# Mutating a minibinder against an Exiguobacterium DinB-like protein

The target was a DinB-like domain-containing protein from Exiguobacterium.

Target sequence: MAFEEVYLTAIQARFRAVREPAEQALGWLNEEQFHQTLAPDTNSVALLIQHMTNNMTSRWTDFLTTDGEKPDRNRDAEFVDQGHDKETLLTLWNDGWKLVESTLVSLTPDDLERTVLIRGEPHLVVDAIERQLAHYAYHTGQLIFLMKILLGPDFKPLTIPLPHQRH

Starting minibinder sequence: MTFEELLERLADIMSGGEPEDDDVFFDAESALKIAERLPPERAEELLRLQFTGAAEFYGTEFDEEVFEEFLEAFRERRQ

Modelled complex:
């Protein structure tokens, strides 16, 4: 098995490992907790979801063929709470991650050394992928920290499903 | 250095000097406001998580000495 094939398999698993613990905990929040802030004008869970999923749509739509910063990306809106209910926030979360995961599955070994643009700057595909893994790991760490505080004793031990046993 | 100067230095390190990529500045100010409301151990845990995570994201070197000086100033601020 070529190294590029091993990498593509491994990176898909790494993105799932970032997604799944946060997603489990998101299911425990009530409507108010998605929007609750721990101090005035700070990041809520809803705001972090808006930011992450808008970033996902921008970076991963037509990943190989268009700039990773789409001209219609509304960065100002993603930093202002849009008032979405829980169902909408979970739909945004799921749709964003589906785009990431389907894009990763579509990549071939030859794609890893290609160059894509982000804000007009060239990046190797591998660098563009790793940049987003770090970005989402950073934000899911924030999400879990916030949810531990919001839920307190209601924050349950996280479980990580065995891949083949869950599907 | 003053608390403000330390915070600005850390924010610059975290952003890699690219103000247009504002996620780090947005997150750092939010983290600081939250940390000011947490018990000391949790506050320092949050601040370390945020600044080391940002340095890792931007591929910049985390300056432990600047961060520890920032924590000392943060503790004095809370007294």
């Amino acid at each position: 098995m070529a190294f590029e094939e091993v990498y593509l398999t491994a990176i898909q698993a790494r993105f799932r490992a970032v997604r799944e613990p946060a997603e489990q905990a998101l299911g425990w929040l009530n409507e108010e907790q998605f929007h609750q802030t721990l101090a005035p004008d700070t990041n809520s869970v809803a705001l972090l979801i808006q930011h992450m999923t808008n970033n996902m749509t921008s970076r991963w739509t037509d990943f190989l063929t268009t700039d990773g910063e789409k001209p219609d990306r509304n960065r100002d809106a993603e930093f202002v709470d849009q008032g979405h209910d829980k169902e909408t926030l979970l739909t945004l979360w799921n749709d964003g991650w589906k785009l990431v995961e389907s894009t990763l599955v579509s990549l071939t070994p030859d794609d890893l050394e290609r160059t894509v643009l982000i804000r007009g700057e060239p990046h190797l595909v591998v660098d563009a992928i790793e940049r987003q893994l770090a970005h989402y790991a950073y934000h899911t760490g924030q999400l879990i920290f916030l949810m531990k505080i919001l839920l307190g004793p209601d924050f349950k031990p996280l479980t990580i499903p065995l891949p083949h046993q869950r599907h | 250095m003053t608390f403000e100067e330390l915070l600005e230095r850390l924010a610059d390190i975290m952003s890699g000097g690219e103000p247009e990529d504002d996620d780090v500045f947005f997150d750092a100010e939010s983290a600081l406001k939250i940390a000011e409301r947490l018990p000391p151990e949790r506050a320092e845990e949050l601040l370390r998580l945020q600044f080391t995570g940002a340095a890792e994201f931007y591929g910049t070197e985390f300056d432990e000495e600047v961060f520890e000086e920032f924590l000392e100033a943060f503790r004095e601020r809370r007294q």

All structures and outcomes described here were predicted computationally, and none has been tested experimentally.

## Helix 3 and the preceding loop

The first design made the mutation Q50E in the binder's helix 3, and the predicted effect was positive. With Gln50, the binder could not be placed on the target with confidence. Glu50 hydrogen-bonded to the target's Tyr138 and Gln142 and also packed against the latter. A carboxylate is a stronger hydrogen-bond acceptor than an amide, which may have helped it fix the binder in place. This design became the template, the best sequence so far and the basis for further mutations.

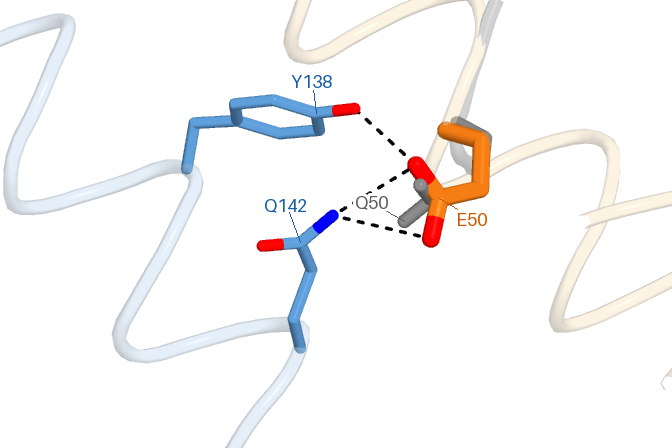
Q50E with target Tyr138 and Gln142, showing the old side chain in gray, the new one in orange and target residues in blue. These views use one predicted model apiece and draw its polar contacts as dashes; some don't hold up in repeat predictions, and the text doesn't count them.

L38F, in the binder's loop between helices 2 and 3, had a strongly negative predicted effect. The leucine had rested against the target's Phe145 and Ile149, whereas the phenylalanine variant had no reliable docking position. Both side chains are hydrophobic, so shape was the likely problem: a broad, rigid ring cannot always replace a branched aliphatic group.

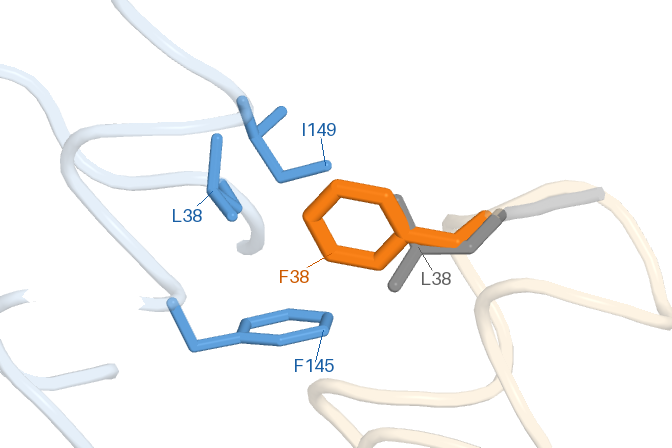
L38F overlaid on the template's pose, with target Leu38, Phe145 and Ile149.

## Helix 2 beside the target's Pro40 loop

For K33W, in the binder's helix 2, the predicted effect was very negative. Lys33 had donated a hydrogen bond to the backbone of the target's Pro40 while lying against Thr42 in the same loop. With tryptophan, the binder's placement became uncertain. The bulky indole probably could not reproduce the reach of a slender chain ending in an amine.

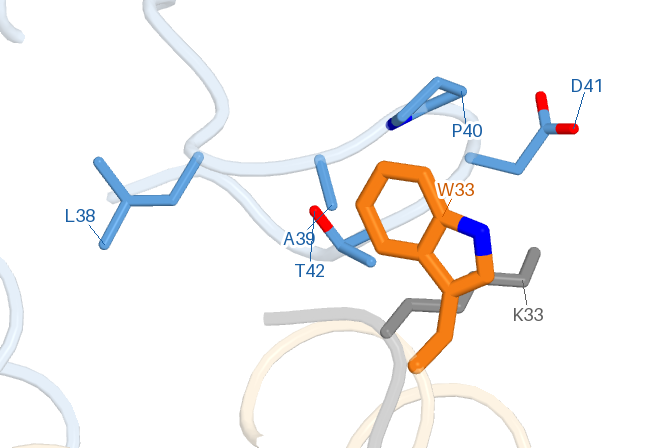
K33W superimposed on the template's pose, beside target residues Leu38 through Thr42.

A smaller, polar substitution, K33N, was also sharply negative in the prediction. No dependable pose remained. Asparagine can donate hydrogen bonds, but it was probably too short both to cover the target's Thr42 and to reach the Pro40 backbone.

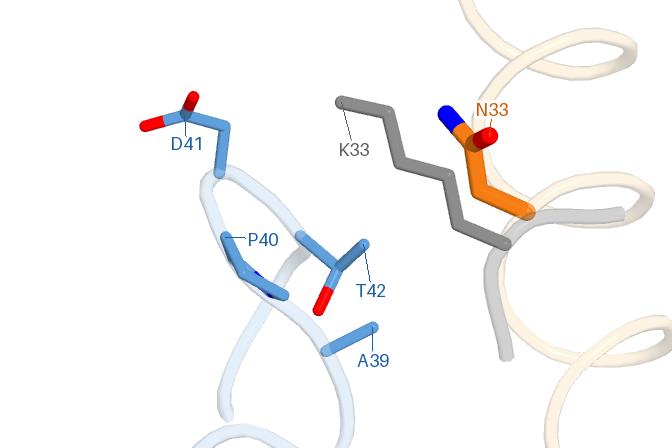
K33N placed on the template's pose, with target Ala39, Pro40, Asp41 and Thr42.

K33Y likewise had a large negative predicted effect. Tyrosine offered length and a hydroxyl donor, yet the model again could not settle on a complex. Together, the substitutions suggested that this site needed lysine's combination of length, flexibility and perhaps charge, so Lys33 stayed.

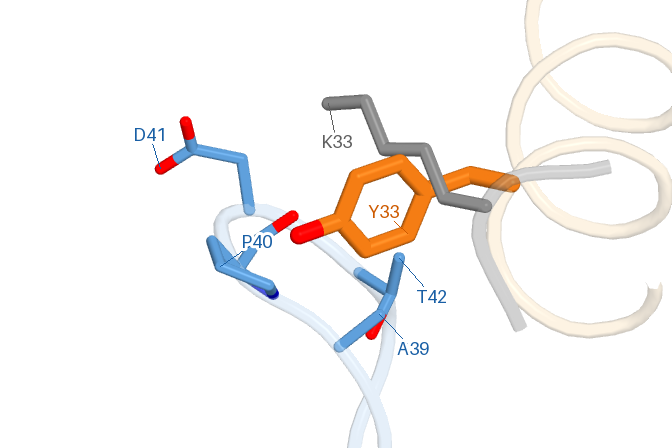
K33Y overlaid on the template's pose, next to target residues Ala39 through Thr42.

## Along helices 2 and 3

The predicted effect of R42I, early in the binder's helix 3, was negative. Arg42 had leaned on the target's Ile149, while isoleucine contacted Phe145 instead. Farther along the helix, the binder's Leu49 lost its packing on the target's Gly141. A stiff, beta-branched residue may have disturbed how the helix sat, despite finding a hydrophobic partner.

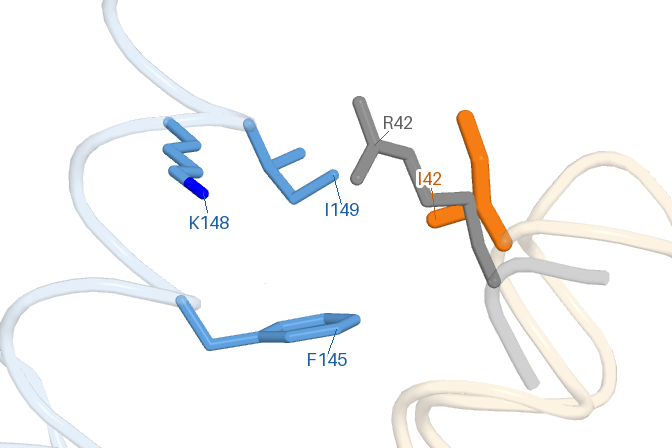
R42I with target Phe145, Lys148 and Ile149.

V24N, in the binder's helix 2, was neutral in the prediction and was not carried forward. Val24 had only grazed the target's Arg75, and asparagine made no consistent contact with the target. With so little interaction to lose, the position seemed to tolerate either a small hydrophobic or a small polar group.

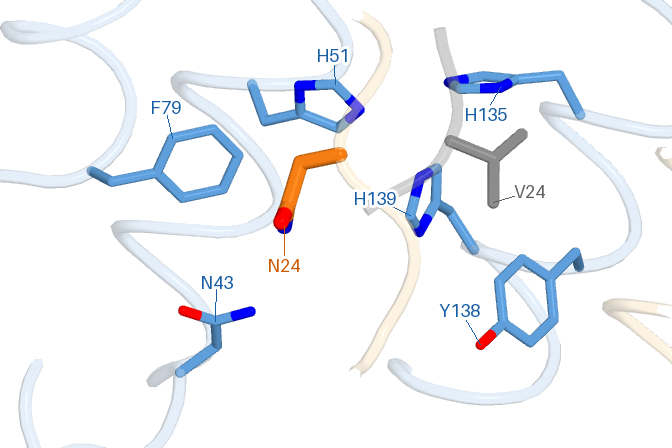
V24N with target Asn43, His51, Phe79, His135, Tyr138 and His139.

Reversing the charge at binder position 50 with E50R produced a strongly negative predicted effect. Glu50 had hydrogen-bonded to the target's Tyr138 and Gln142, but with arginine no trustworthy pose emerged. Arginine is longer and donates hydrogen bonds where glutamate accepts them, so this result fitted the idea that the site wanted an acceptor.

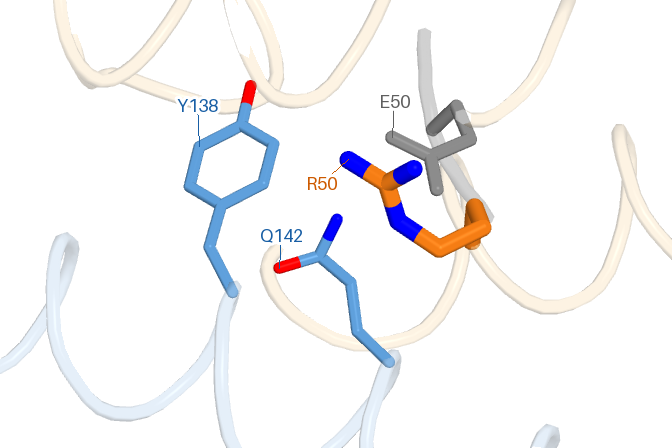
E50R with target Tyr138 and Gln142.

With I34S, in the binder's helix 2, the prediction moved far in the negative direction. Ile34 had packed against the target's Leu38 and Thr42, and the serine variant could not be docked confidently. Serine is small and polar, so it presumably left this nonpolar contact unfilled.

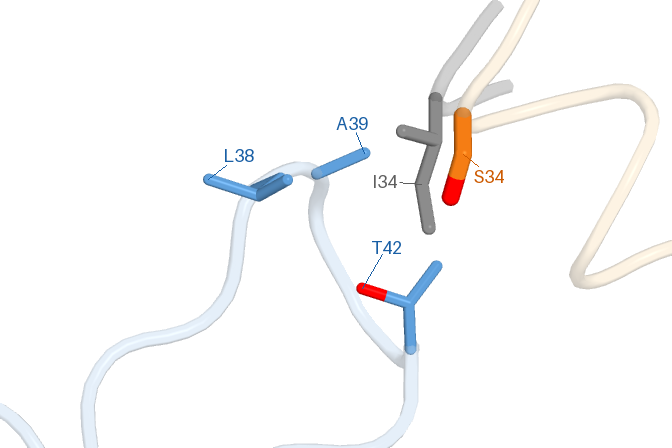
I34S superimposed on the template's pose, with target Leu38, Ala39 and Thr42.

The next design, E45V in the binder's helix 3, had a negative predicted effect. Glutamate and valine both packed on the target's Phe145, so the contacts did not explain the difference. Valine's lower helix propensity was one possible cause. The template still carried only Q50E.

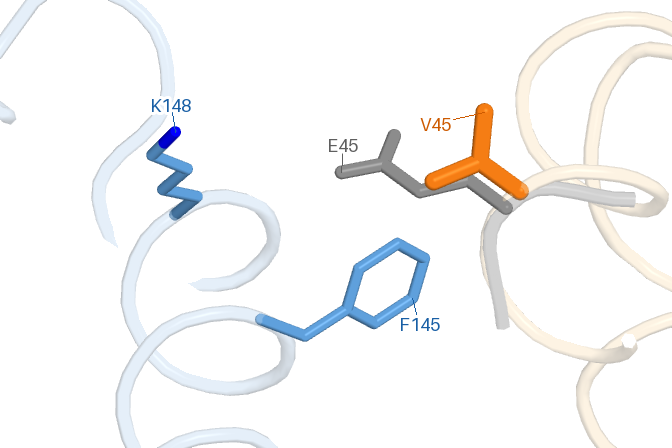
E45V with target Phe145 and Lys148.

## Around the target's Asn43, Phe145 and His135

F26H, in the binder's helix 2, had a strongly positive predicted effect. Phe26 had made only glancing contact with the target's Tyr138. In the new design the binder shifted, and His26 hydrogen-bonded to the target's Asn43 while packing on Phe79. The binder's Asp27 also gained a hydrogen bond to Asn43, and its Ser30 began to pack on the target's Thr42 and bond to the Asn43 backbone.

Histidine kept a flat ring for packing but added nitrogens capable of hydrogen bonding. The benefit probably came from the reseating of helix 2 as well as from the histidine's own contacts. The template now carried Q50E and F26H.

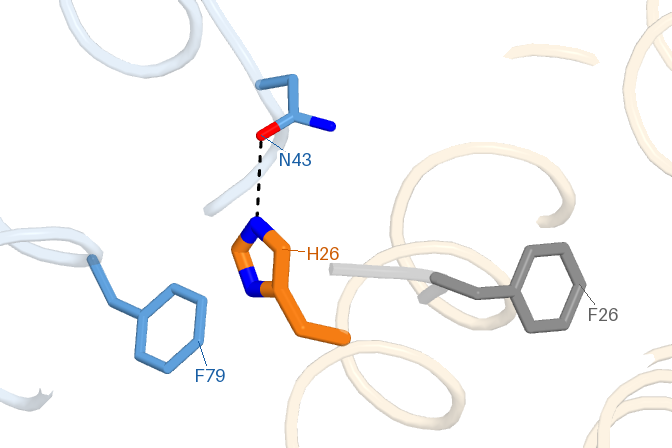
F26H with target Asn43 and Phe79, the previous binder being overlaid on the variant's pose.

For L46M, a conservative mutation in the binder's helix 3, the predicted effect was negative. Methionine packed on the target's Phe145 as leucine had, and the binder's Leu49 even gained contact with that ring. These contacts offered no clear reason for the decline, although the more flexible methionine may have fitted less snugly.

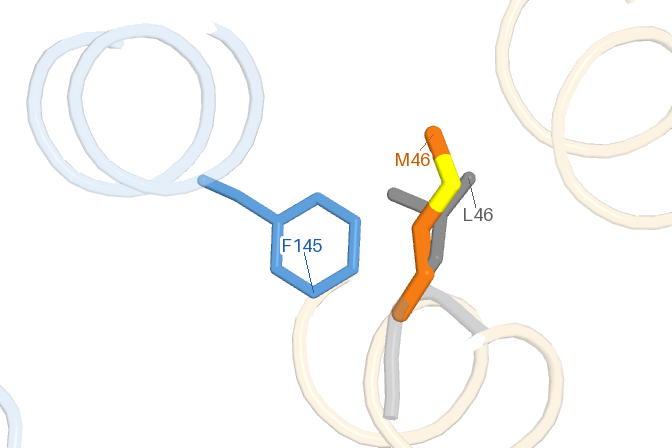
L46M with target Phe145.

S30Y, in the binder's helix 2, proved heavily negative in the prediction. Ser30 had nestled against the target's Thr42 and Asn43, hydrogen-bonding to the latter's backbone. With tyrosine, confidence in the pose was lost. The helix ran close to the target's loop here, and there was probably no room for a hydroxyl carried on a large ring.

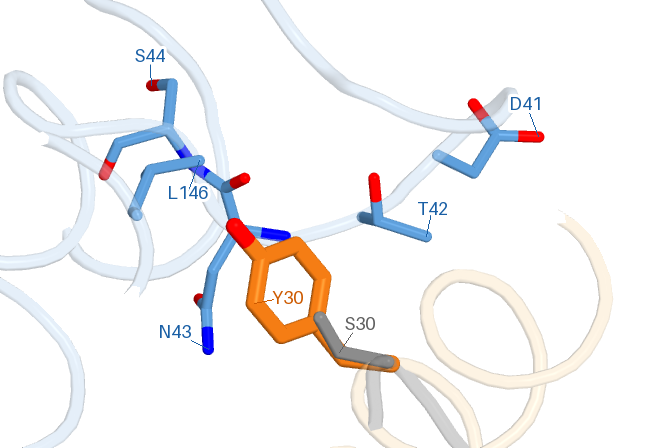
S30Y placed on the template's pose, with target Asp41, Thr42, Asn43, Ser44 and Leu146.

Farther along the binder's helix 3, F57D gave a positive predicted effect. Phe57 had packed on the target's Ala134 and His135. Aspartate gave up the Ala134 contact but stayed against His135 and added a hydrogen bond to it. Across the interface, the binder's Asp27 gained a hydrogen bond to the target's Gln142. A carboxylate is a natural partner for a histidine NH, and that directional pairing apparently outweighed the lost hydrophobic surface. F57D joined Q50E and F26H in the template.

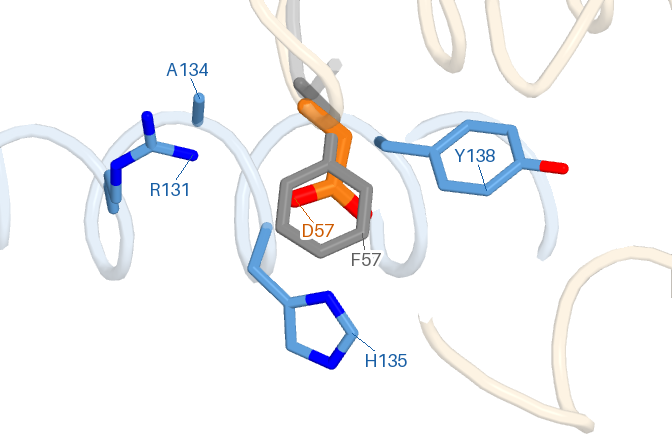
F57D with target Arg131, Ala134, His135 and Tyr138.

## Near the target's Arg75, Tyr138 and Ile149

Lengthening an acidic side chain in the binder's helix 2 with D23E left the prediction essentially unchanged. Asp23 had hydrogen-bonded to the target's His51, formed a salt bridge with Arg75 and packed on Phe79, although it lay close to the like-charged Glu78. Glutamate kept the favorable contacts, packed on His51 and added hydrogen bonds to the target's His135 and His139.

However, the binder's Asp21 lost its salt bridge to Arg75, and its Asp27 no longer packed on the target's Tyr138. The gains and losses may have cancelled, and the template kept Asp23.

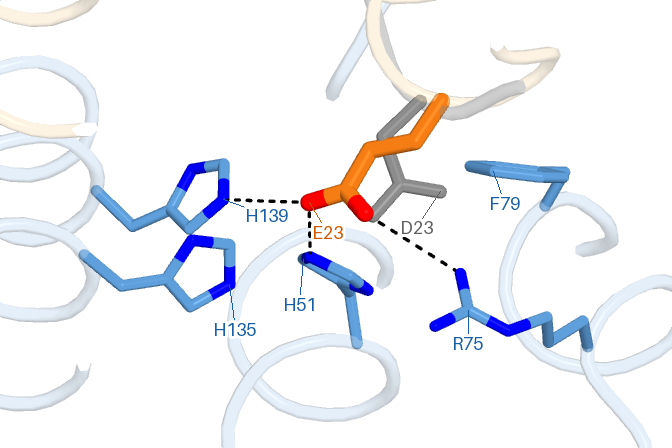
D23E with target His51, Arg75, Phe79, His135 and His139.

E50I, in the binder's helix 3, had a large negative predicted effect. Isoleucine packed against the target's Tyr138 and Gln142 but could not make glutamate's hydrogen bonds to them. The binder's Asp27 also lost its bond to Gln142, and its Leu38 came away from the target's Ile149. A new salt bridge between binder Asp21 and target Arg119 did not compensate. Taken with the glutamine and arginine results, this suggested that the site needed the carboxylate itself.

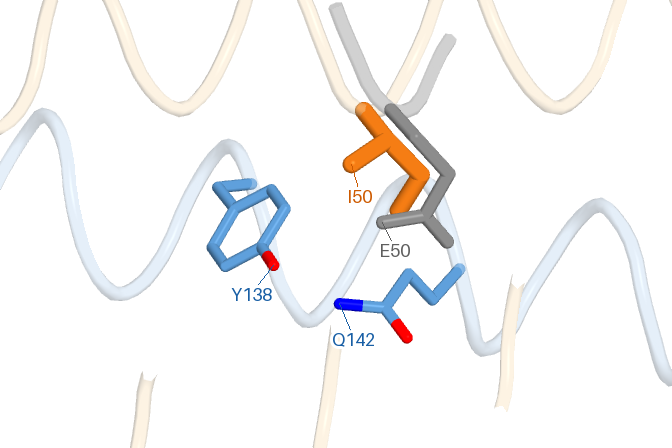
E50I with target Tyr138 and Gln142.

The predicted effect of R42Q, in the binder's helix 3, was negligible. In this template Arg42 only brushed the target's Phe145 and Ile149, and glutamine did the same. Binder Asp21 lost its salt bridge with target Arg75, and binder Asp27 its packing on target Tyr138, at no evident cost. Given the earlier isoleucine result, position 42 seemed to prefer a flexible polar residue without requiring a charge. Arg42 was retained.

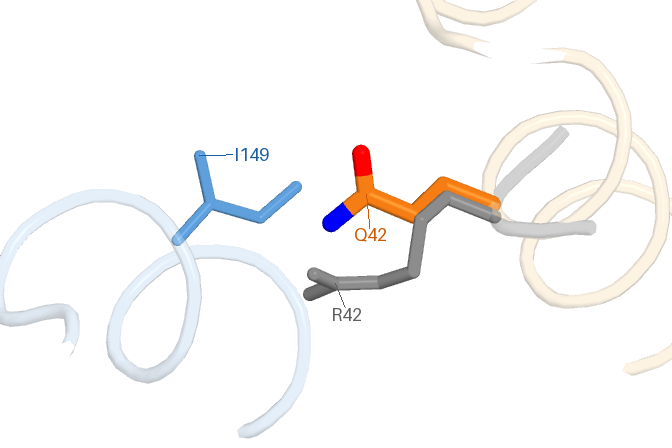
R42Q with target Ile149.

A54M, also in the binder's helix 3, came out negative in the prediction. Ala54 had scarcely reached the target's Tyr138, whereas methionine packed against it. The binder's Glu20 gained backbone hydrogen bonds involving the target's Arg59 and Arg119, along with a salt bridge to Arg59. Meanwhile, binder Asp23 lost its salt bridge to target Arg75, and binder Asp27 lost both its packing on Tyr138 and its bond to Gln142. The added bulk probably disturbed the polar network along helix 2.

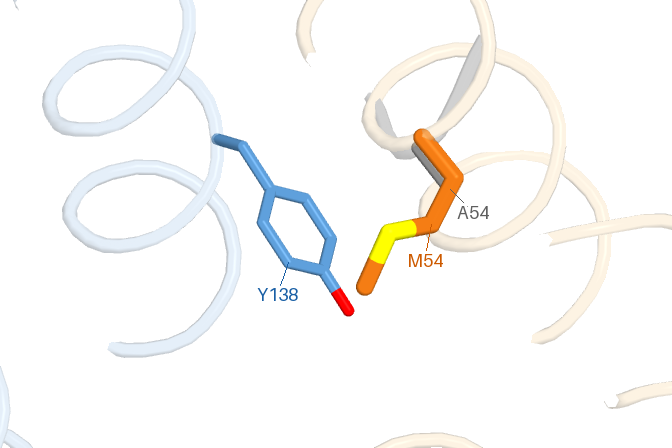
A54M with target Tyr138.

## What the target wants from a binder

The best design carried Q50E, F26H and F57D. It was far ahead of the starting sequence in the predictions, and its interface was modelled with confidence.

Final sequence: MTFEELLERLADIMSGGEPEDDDVFHDAESALKIAERLPPERAEELLRLEFTGAAEDYGTEFDEEVFEEFLEAFRERRQ

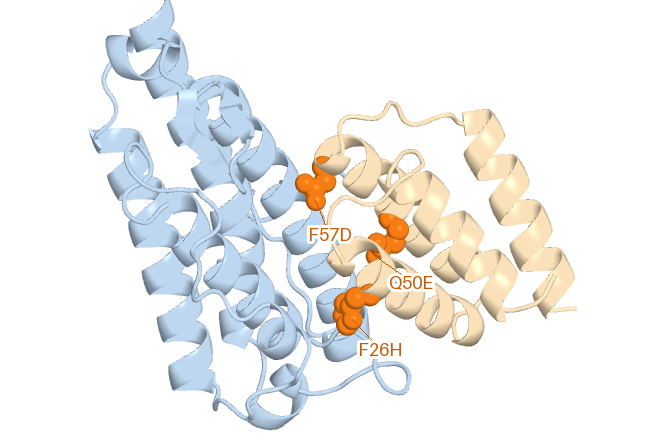
The final complex, with the target in pale blue, the binder in pale orange and side chains that differ from the start as orange spheres.

The predictions favored well-placed polar groups against the target's polar side chains. On the binder's helix 3, that meant glutamate at 50 for the target's Tyr138 and Gln142, and aspartate at 57 for its His135. On helix 2, it meant histidine at 26 for the target's Asn43 and Phe79, and either acidic residue at 23 for its His51 and Arg75. Binder Asp21 and Asp27 extended this network, though neither was mutated.

Along the target's loop from Leu38 to Asn43, the predictions favored a small serine at binder position 30, a long, flexible lysine at 33 and a hydrophobic isoleucine at 34. Against the target's Phe145, they favored leucines at 38 and 46 and glutamate at 45, with the untested binder Leu49 packing alongside. Binder positions 24 and 42 were peripheral and tolerated polar amides.

The changes to avoid, by these predictions, were large rings at binder positions 30, 33 and 38, shorter polar residues at 33 and 34, beta-branching at 42 and 45, methionine at 46 and 54, and loss of the carboxylate at 50. None of the added hydrophobic bulk helped, and every retained mutation supplied a hydrogen bond to the target.